The target is the cyclic-di-AMP receptor from Bacillota.

Target sequence: MKFIVAVVEDDISHDITKLLAVKKIRCTKISSTGGALKKGNSTLIIGFKDEQLDEILKIFKDISENRLKEPDDKKSYNANVFVLNMEKSESF

Starting nanobody, numbered sequentially along the chain: QVQLQESGGGLVQAGGSLRLSCAASGNPAGLLFLGWYRQAPGKEREFVAAISLFGRTKYADSVKGRFTISRDNAKNTVYLQMNSLKPEDTAVYYCASGAGKYWGQGTQVTVSS

All structures and outcomes described here are model predictions, and none was measured experimentally.

When L32W/A96H was introduced into the starting design, predicted binding declined sharply. Binder Leu32 in CDR1 had packed against target Asp62 and Ile63, while Ala96 in CDR3 had grazed target Leu68. The variant could not be placed reliably, and either larger side chain may have crowded the interface.

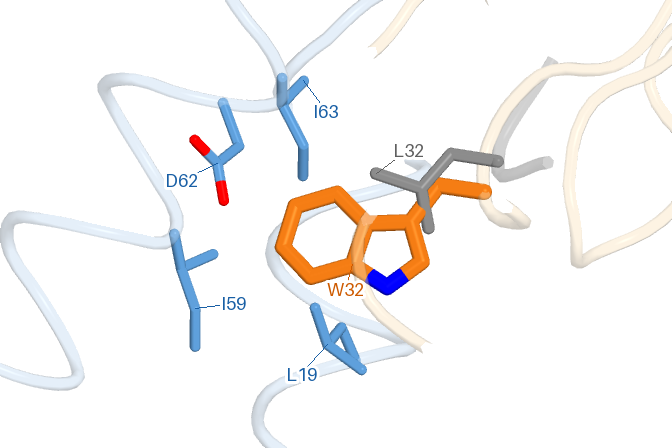
L32W near target Leu19, Asp62 and Ile63, with the old side chain gray, the new one orange and target residues blue. In every panel, a dashed line is a polar contact in that particular model; only those that persist from model to model count as bonds in the text.

The L34N/G35N variant fell far below the parent in predicted binding. Both CDR1 residues had lain at the edge of contact with target Leu68. No dependable complex emerged, perhaps because polar amides suited neither that hydrophobic neighbor nor the nanobody's own packing.

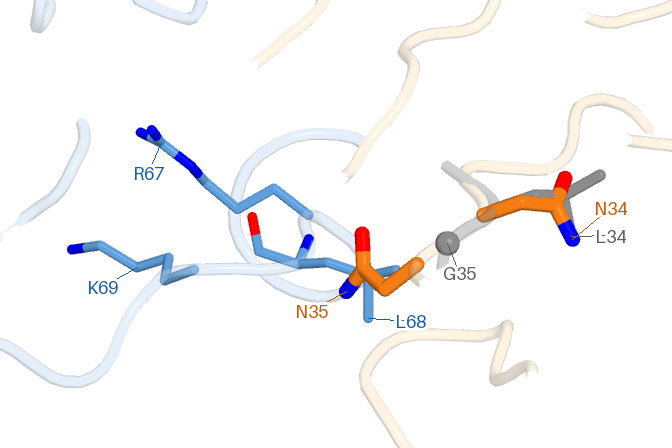
L34N/G35N laid onto the parent's pose, with target Arg67, Leu68 and Lys69.

The modelled interface after L32Y/A99F was plausibly less stable. Besides replacing Leu32, this variant put a ring at CDR3 Ala99, which had packed on target Asn66 and shared a backbone hydrogen bond with it. The pose became uncertain, and either aromatic residue may have been too bulky.

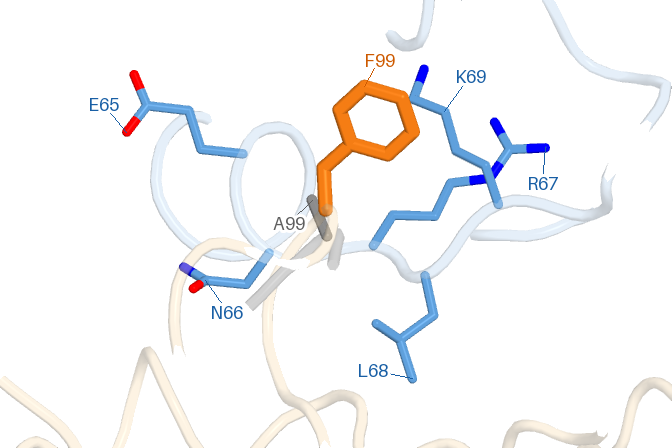
A99F with target Glu65 through Lys69.

With L34I/F54M, predicted binding dropped steeply. Binder Leu34 had only brushed target Leu68, whereas Phe54 in CDR2 had rested on target Asp15, Lys18 and Leu19. No reliable pose was found. Losing the ring's broad contact was the likelier cause, although it was not tested alone.

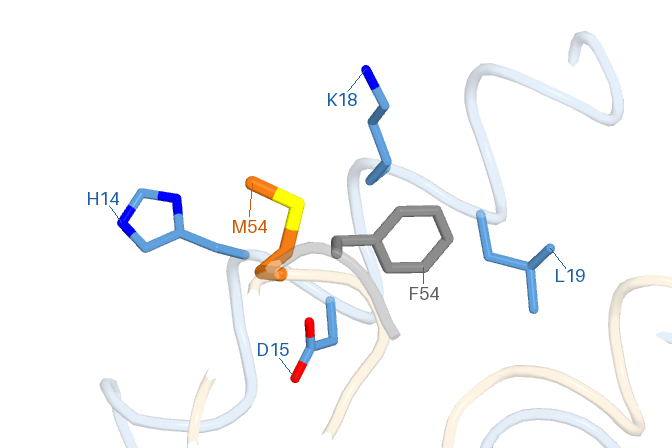
F54M with target His14, Asp15, Lys18 and Leu19.

The L34Y/Y59F variant greatly underperformed the parent in predicted binding. Binder Leu34 and CDR2 Tyr59 had made only marginal contact with target Leu68 and Glu70, respectively. Those contacts did not explain why the variant lacked a credible pose.

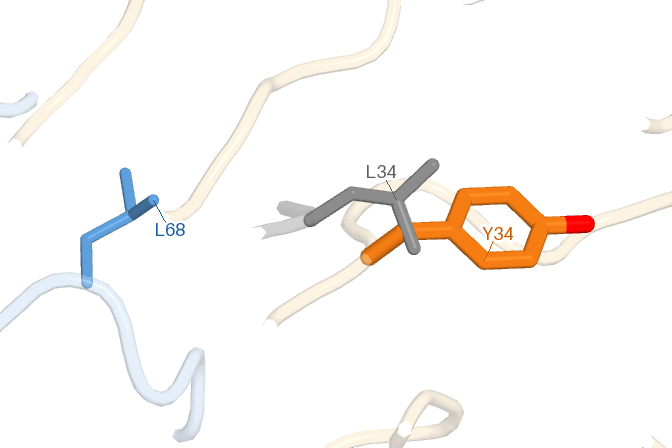
L34Y with target Leu68.

After K58H/G100N, the modelled interface was plausibly more stable. In CDR2, His58 gave up the lysine's salt bridge to target Asp11 but packed on Asp11 and Glu70. In CDR3, Gly100 had scarcely reached target Leu68, whereas Asn100 packed on Leu68 and Lys69 and hydrogen-bonded to the Lys69 backbone. This new grip on the target loop may have outweighed the loss of both the salt bridge and binder Ala50's packing on Leu68. The variant became the parent.

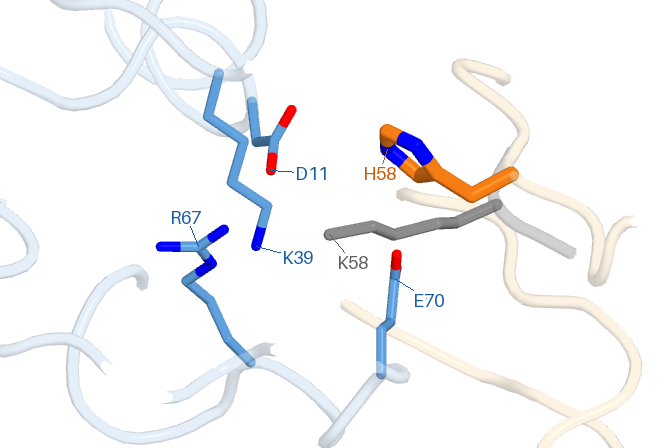
K58H with target Asp11, Lys39, Arg67 and Glu70.

Introducing F33H/A99T greatly weakened predicted binding. CDR1 Phe33 had packed on target Ile63, Asn66, Arg67 and Leu68, and binder Ala99 had sat against Asn66. The complex was no longer well defined. Branched threonine may have disturbed the backbone bond to Asn66, but its effect could not be separated from the histidine's.

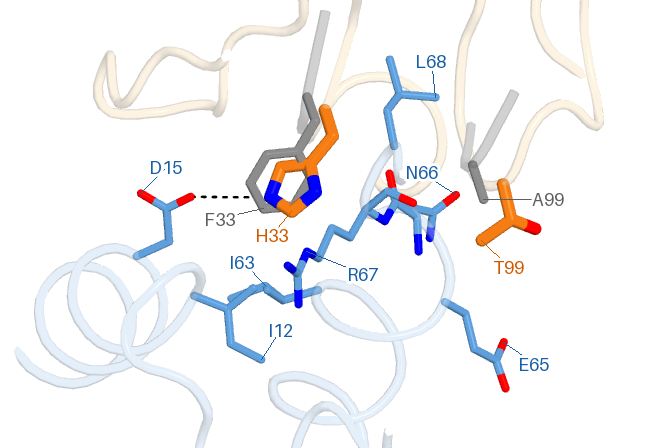
F33H/A99T with target Asp15, Ile63 and Glu65 through Leu68.

The A96V/G98L variant was predicted to bind far less well than the parent. Both small CDR3 residues had skirted target Leu68, and Gly98 had also approached Asn66. The variant found no convincing placement, suggesting that these light contacts did not mean there was room for larger side chains.

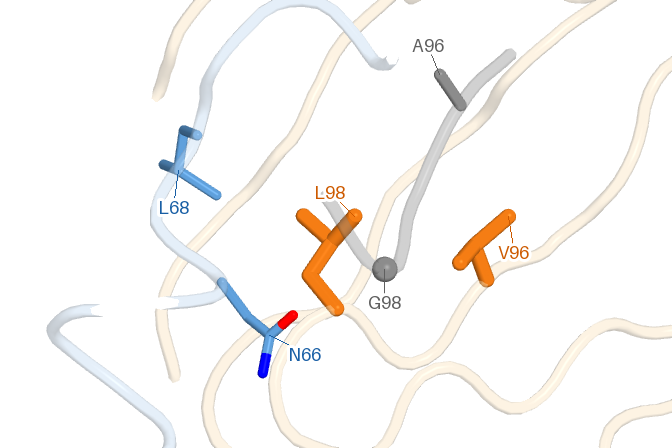
A96V/G98L with target Asn66 and Leu68.

The modelled interface after G98S/N100Y was plausibly much less stable. The mutations replaced binder Asn100, with its hydrogen bond to the target Lys69 backbone, and restricted the flexibility available at Gly98. Either change could have accounted for the unresolved pose.

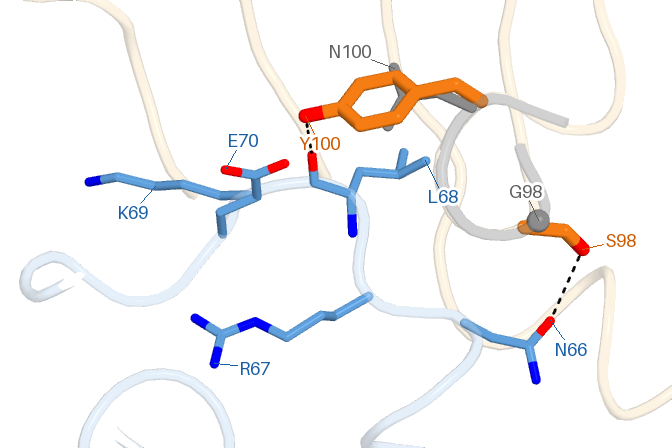
G98S/N100Y with target Asn66 through Glu70.

When H58R/A99G was introduced, predicted binding improved. Binder Arg58 no longer packed on target Asp11 as the histidine had, but kept the Glu70 contact and added a salt bridge to it. Gly99 lost alanine's packing on target Asn66 while keeping the backbone hydrogen bond, and binder Ala29 gained a backbone hydrogen bond to Asn66. Charge pairing and a closer backbone fit may both have contributed. This variant became the parent.

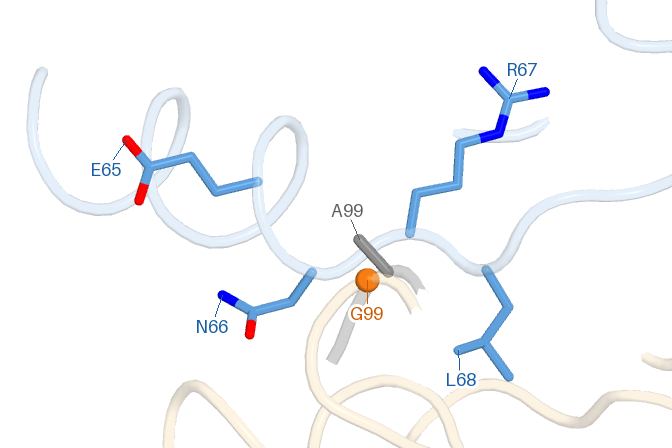
A99G with target Glu65 through Leu68.

The G35S/N100K variant trailed the parent by a wide margin in predicted binding, and its placement was unreliable. Serine added bulk where binder Gly35 had grazed target Leu68. Lysine removed the Asn100 amide and put a positive charge near target Lys69. Either crowding or the altered polar contact may have been responsible.

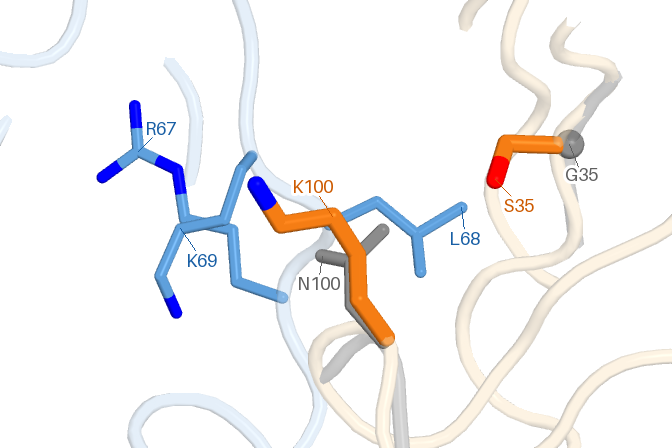
G35S/N100K laid onto the parent's pose, with target Arg67, Leu68 and Lys69.

After G30S/L34I, the modelled interface was plausibly as stable as before, and the parent was retained. In CDR1, Ser30 and Ile34 only brushed target Asn66 and Leu68, respectively, as their predecessors had. Tolerance of Ile34 here pointed to F54M as the earlier liability, although the parent had since changed.

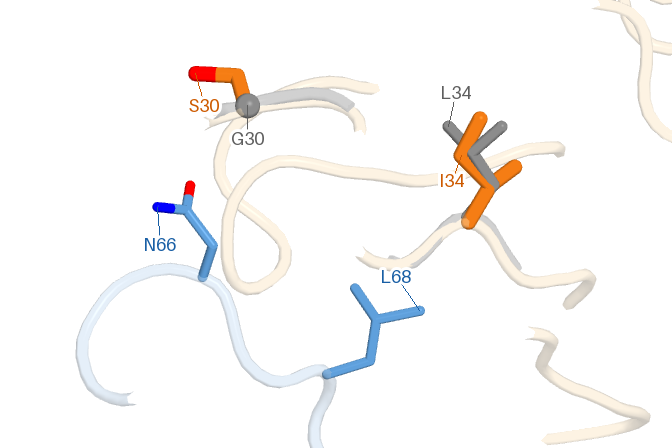
G30S/L34I with target Asn66 and Leu68.

With A29R/F33S, predicted binding held steady. Binder Arg29 replaced alanine's packing on target Asp62 with a salt bridge, but also pressed against the like-charged target Lys58. Ser33 kept only Asn66 among the phenylalanine's packing partners. Elsewhere, binder Leu32 gained packing and a backbone hydrogen bond with Asn66, and Ala50 regained Leu68, while binder Phe47 and Asn100 lost their packing on target Pro71 and Lys69, respectively. Gains and losses apparently balanced, and neither mutation was kept.

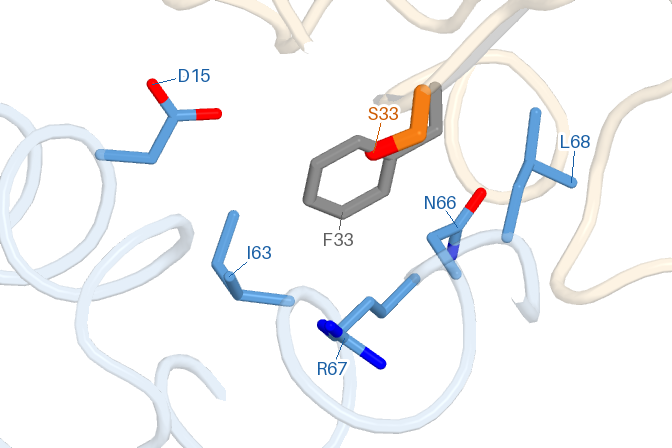
F33S with target Asp15, Ile63 and Asn66 through Leu68.

The F33H/R56Y variant outperformed the parent in predicted binding. Binder His33 gave up packing on target Ile63 and Leu68 but kept Asn66 and Arg67, reached Asp11 and hydrogen-bonded to Asp15. In CDR2, Tyr56 retained the arginine's packing on target Asp11 and His14 and extended it to Asp10. Binder Leu32 gained packing and a backbone hydrogen bond with Asn66, and Ala50 packed on Leu68, while Ala29 lost its packing on Asp62 and Phe47 its packing on Pro71.

Polar rings seemed to suit this acidic surface, though neither mutation was isolated. His33's earlier poor showing may therefore have reflected A99T or the different parent. Both mutations were carried forward.

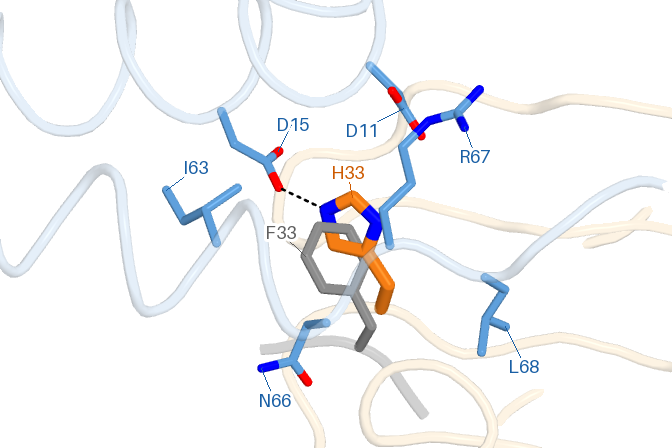
F33H with target Asp11, Asp15, Ile63 and Asn66 through Leu68.

The modelled interface after H33L/F54N was plausibly far less stable. Leucine could not reproduce binder His33's hydrogen bond to target Asp15, and asparagine offered less surface than Phe54 for covering target Asp15, Lys18 and Leu19. No trustworthy pose remained, consistent with both mutations weakening contact with the same helix.

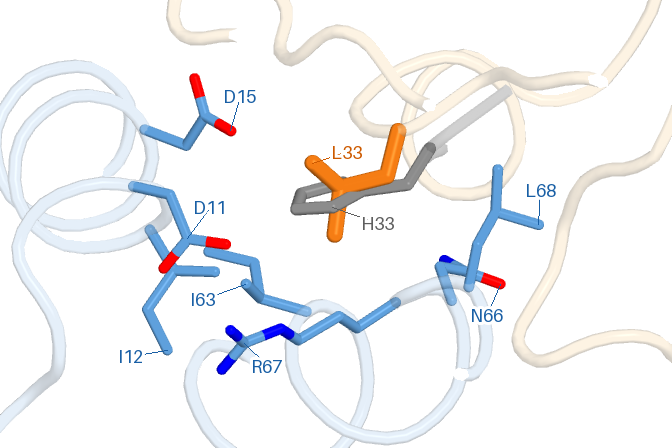
H33L with target Asp11, Asp15, Ile63 and Asn66 through Leu68.

When H33S/R58N was introduced, predicted binding declined. Binder Ser33 lost the Asp15 hydrogen bond and only skimmed target Asn66, Arg67 and Leu68. Asn58 packed on and hydrogen-bonded to target Glu70, but lacked the salt bridges to Asp11 and Glu70 and the hydrogen bond to the Leu68 backbone that Arg58 made in this parent. Binder Leu32's backbone bond to Asn66 and Ala50's packing on Leu68 also disappeared. These losses probably outweighed Phe47's renewed contact with target Pro71.

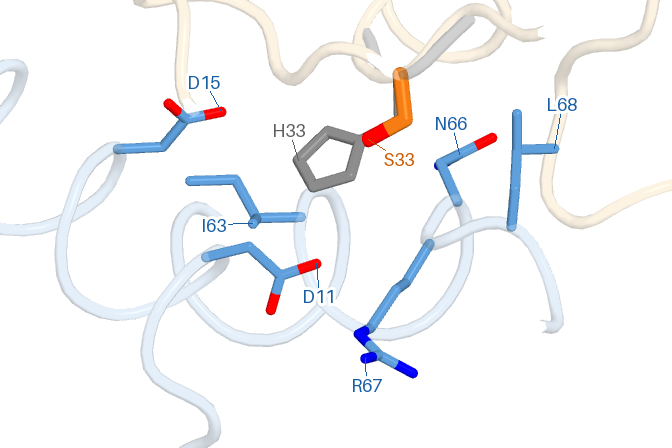
H33S with target Asp11, Asp15, Ile63 and Asn66 through Leu68.

The best design carried F33H/R56Y/K58R/A99G/G100N. Its predicted binding was far better than that of the starting nanobody, with moderate confidence in the modelled interface.

Final sequence: QVQLQESGGGLVQAGGSLRLSCAASGNPAGLLHLGWYRQAPGKEREFVAAISLFGYTRYADSVKGRFTISRDNAKNTVYLQMNSLKPEDTAVYYCASGGNKYWGQGTQVTVSS

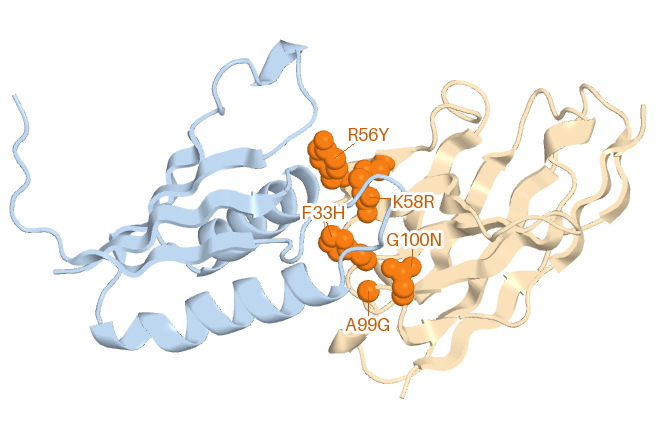
The whole final complex, with the target pale blue, the binder pale orange and side chains differing from the start as orange spheres.

The predictions favored a binder that engaged both the target's acidic helical face, from Asp10 to Leu19, and its segment from Asp62 to Glu70. On the acidic face, they favored hydrogen-bonding side chains at binder positions 33 and 52 (histidine and serine) for Asp15, and aromatic rings at 54 and 56. Arginine at binder position 58 paired with both Asp11 and Glu70, despite lying near target Arg67.

Along the other segment, backbone hydrogen bonds from binder positions 29, 32 and 99 held Asn66, while Leu32 packed on Asp62 and Ile63. Binder Asn100 and framework Tyr37 bonded to the Lys69 backbone, Ala50 and Asn100 packed on Leu68, and framework Phe47 packed on Glu70.

The predictions disfavored variants with aromatics at binder position 32, larger residues at 35, 96, 98 or 99, or replacements for Phe54 or Asn100. Because all mutations were tested in pairs, these preferences for individual positions remained inferences.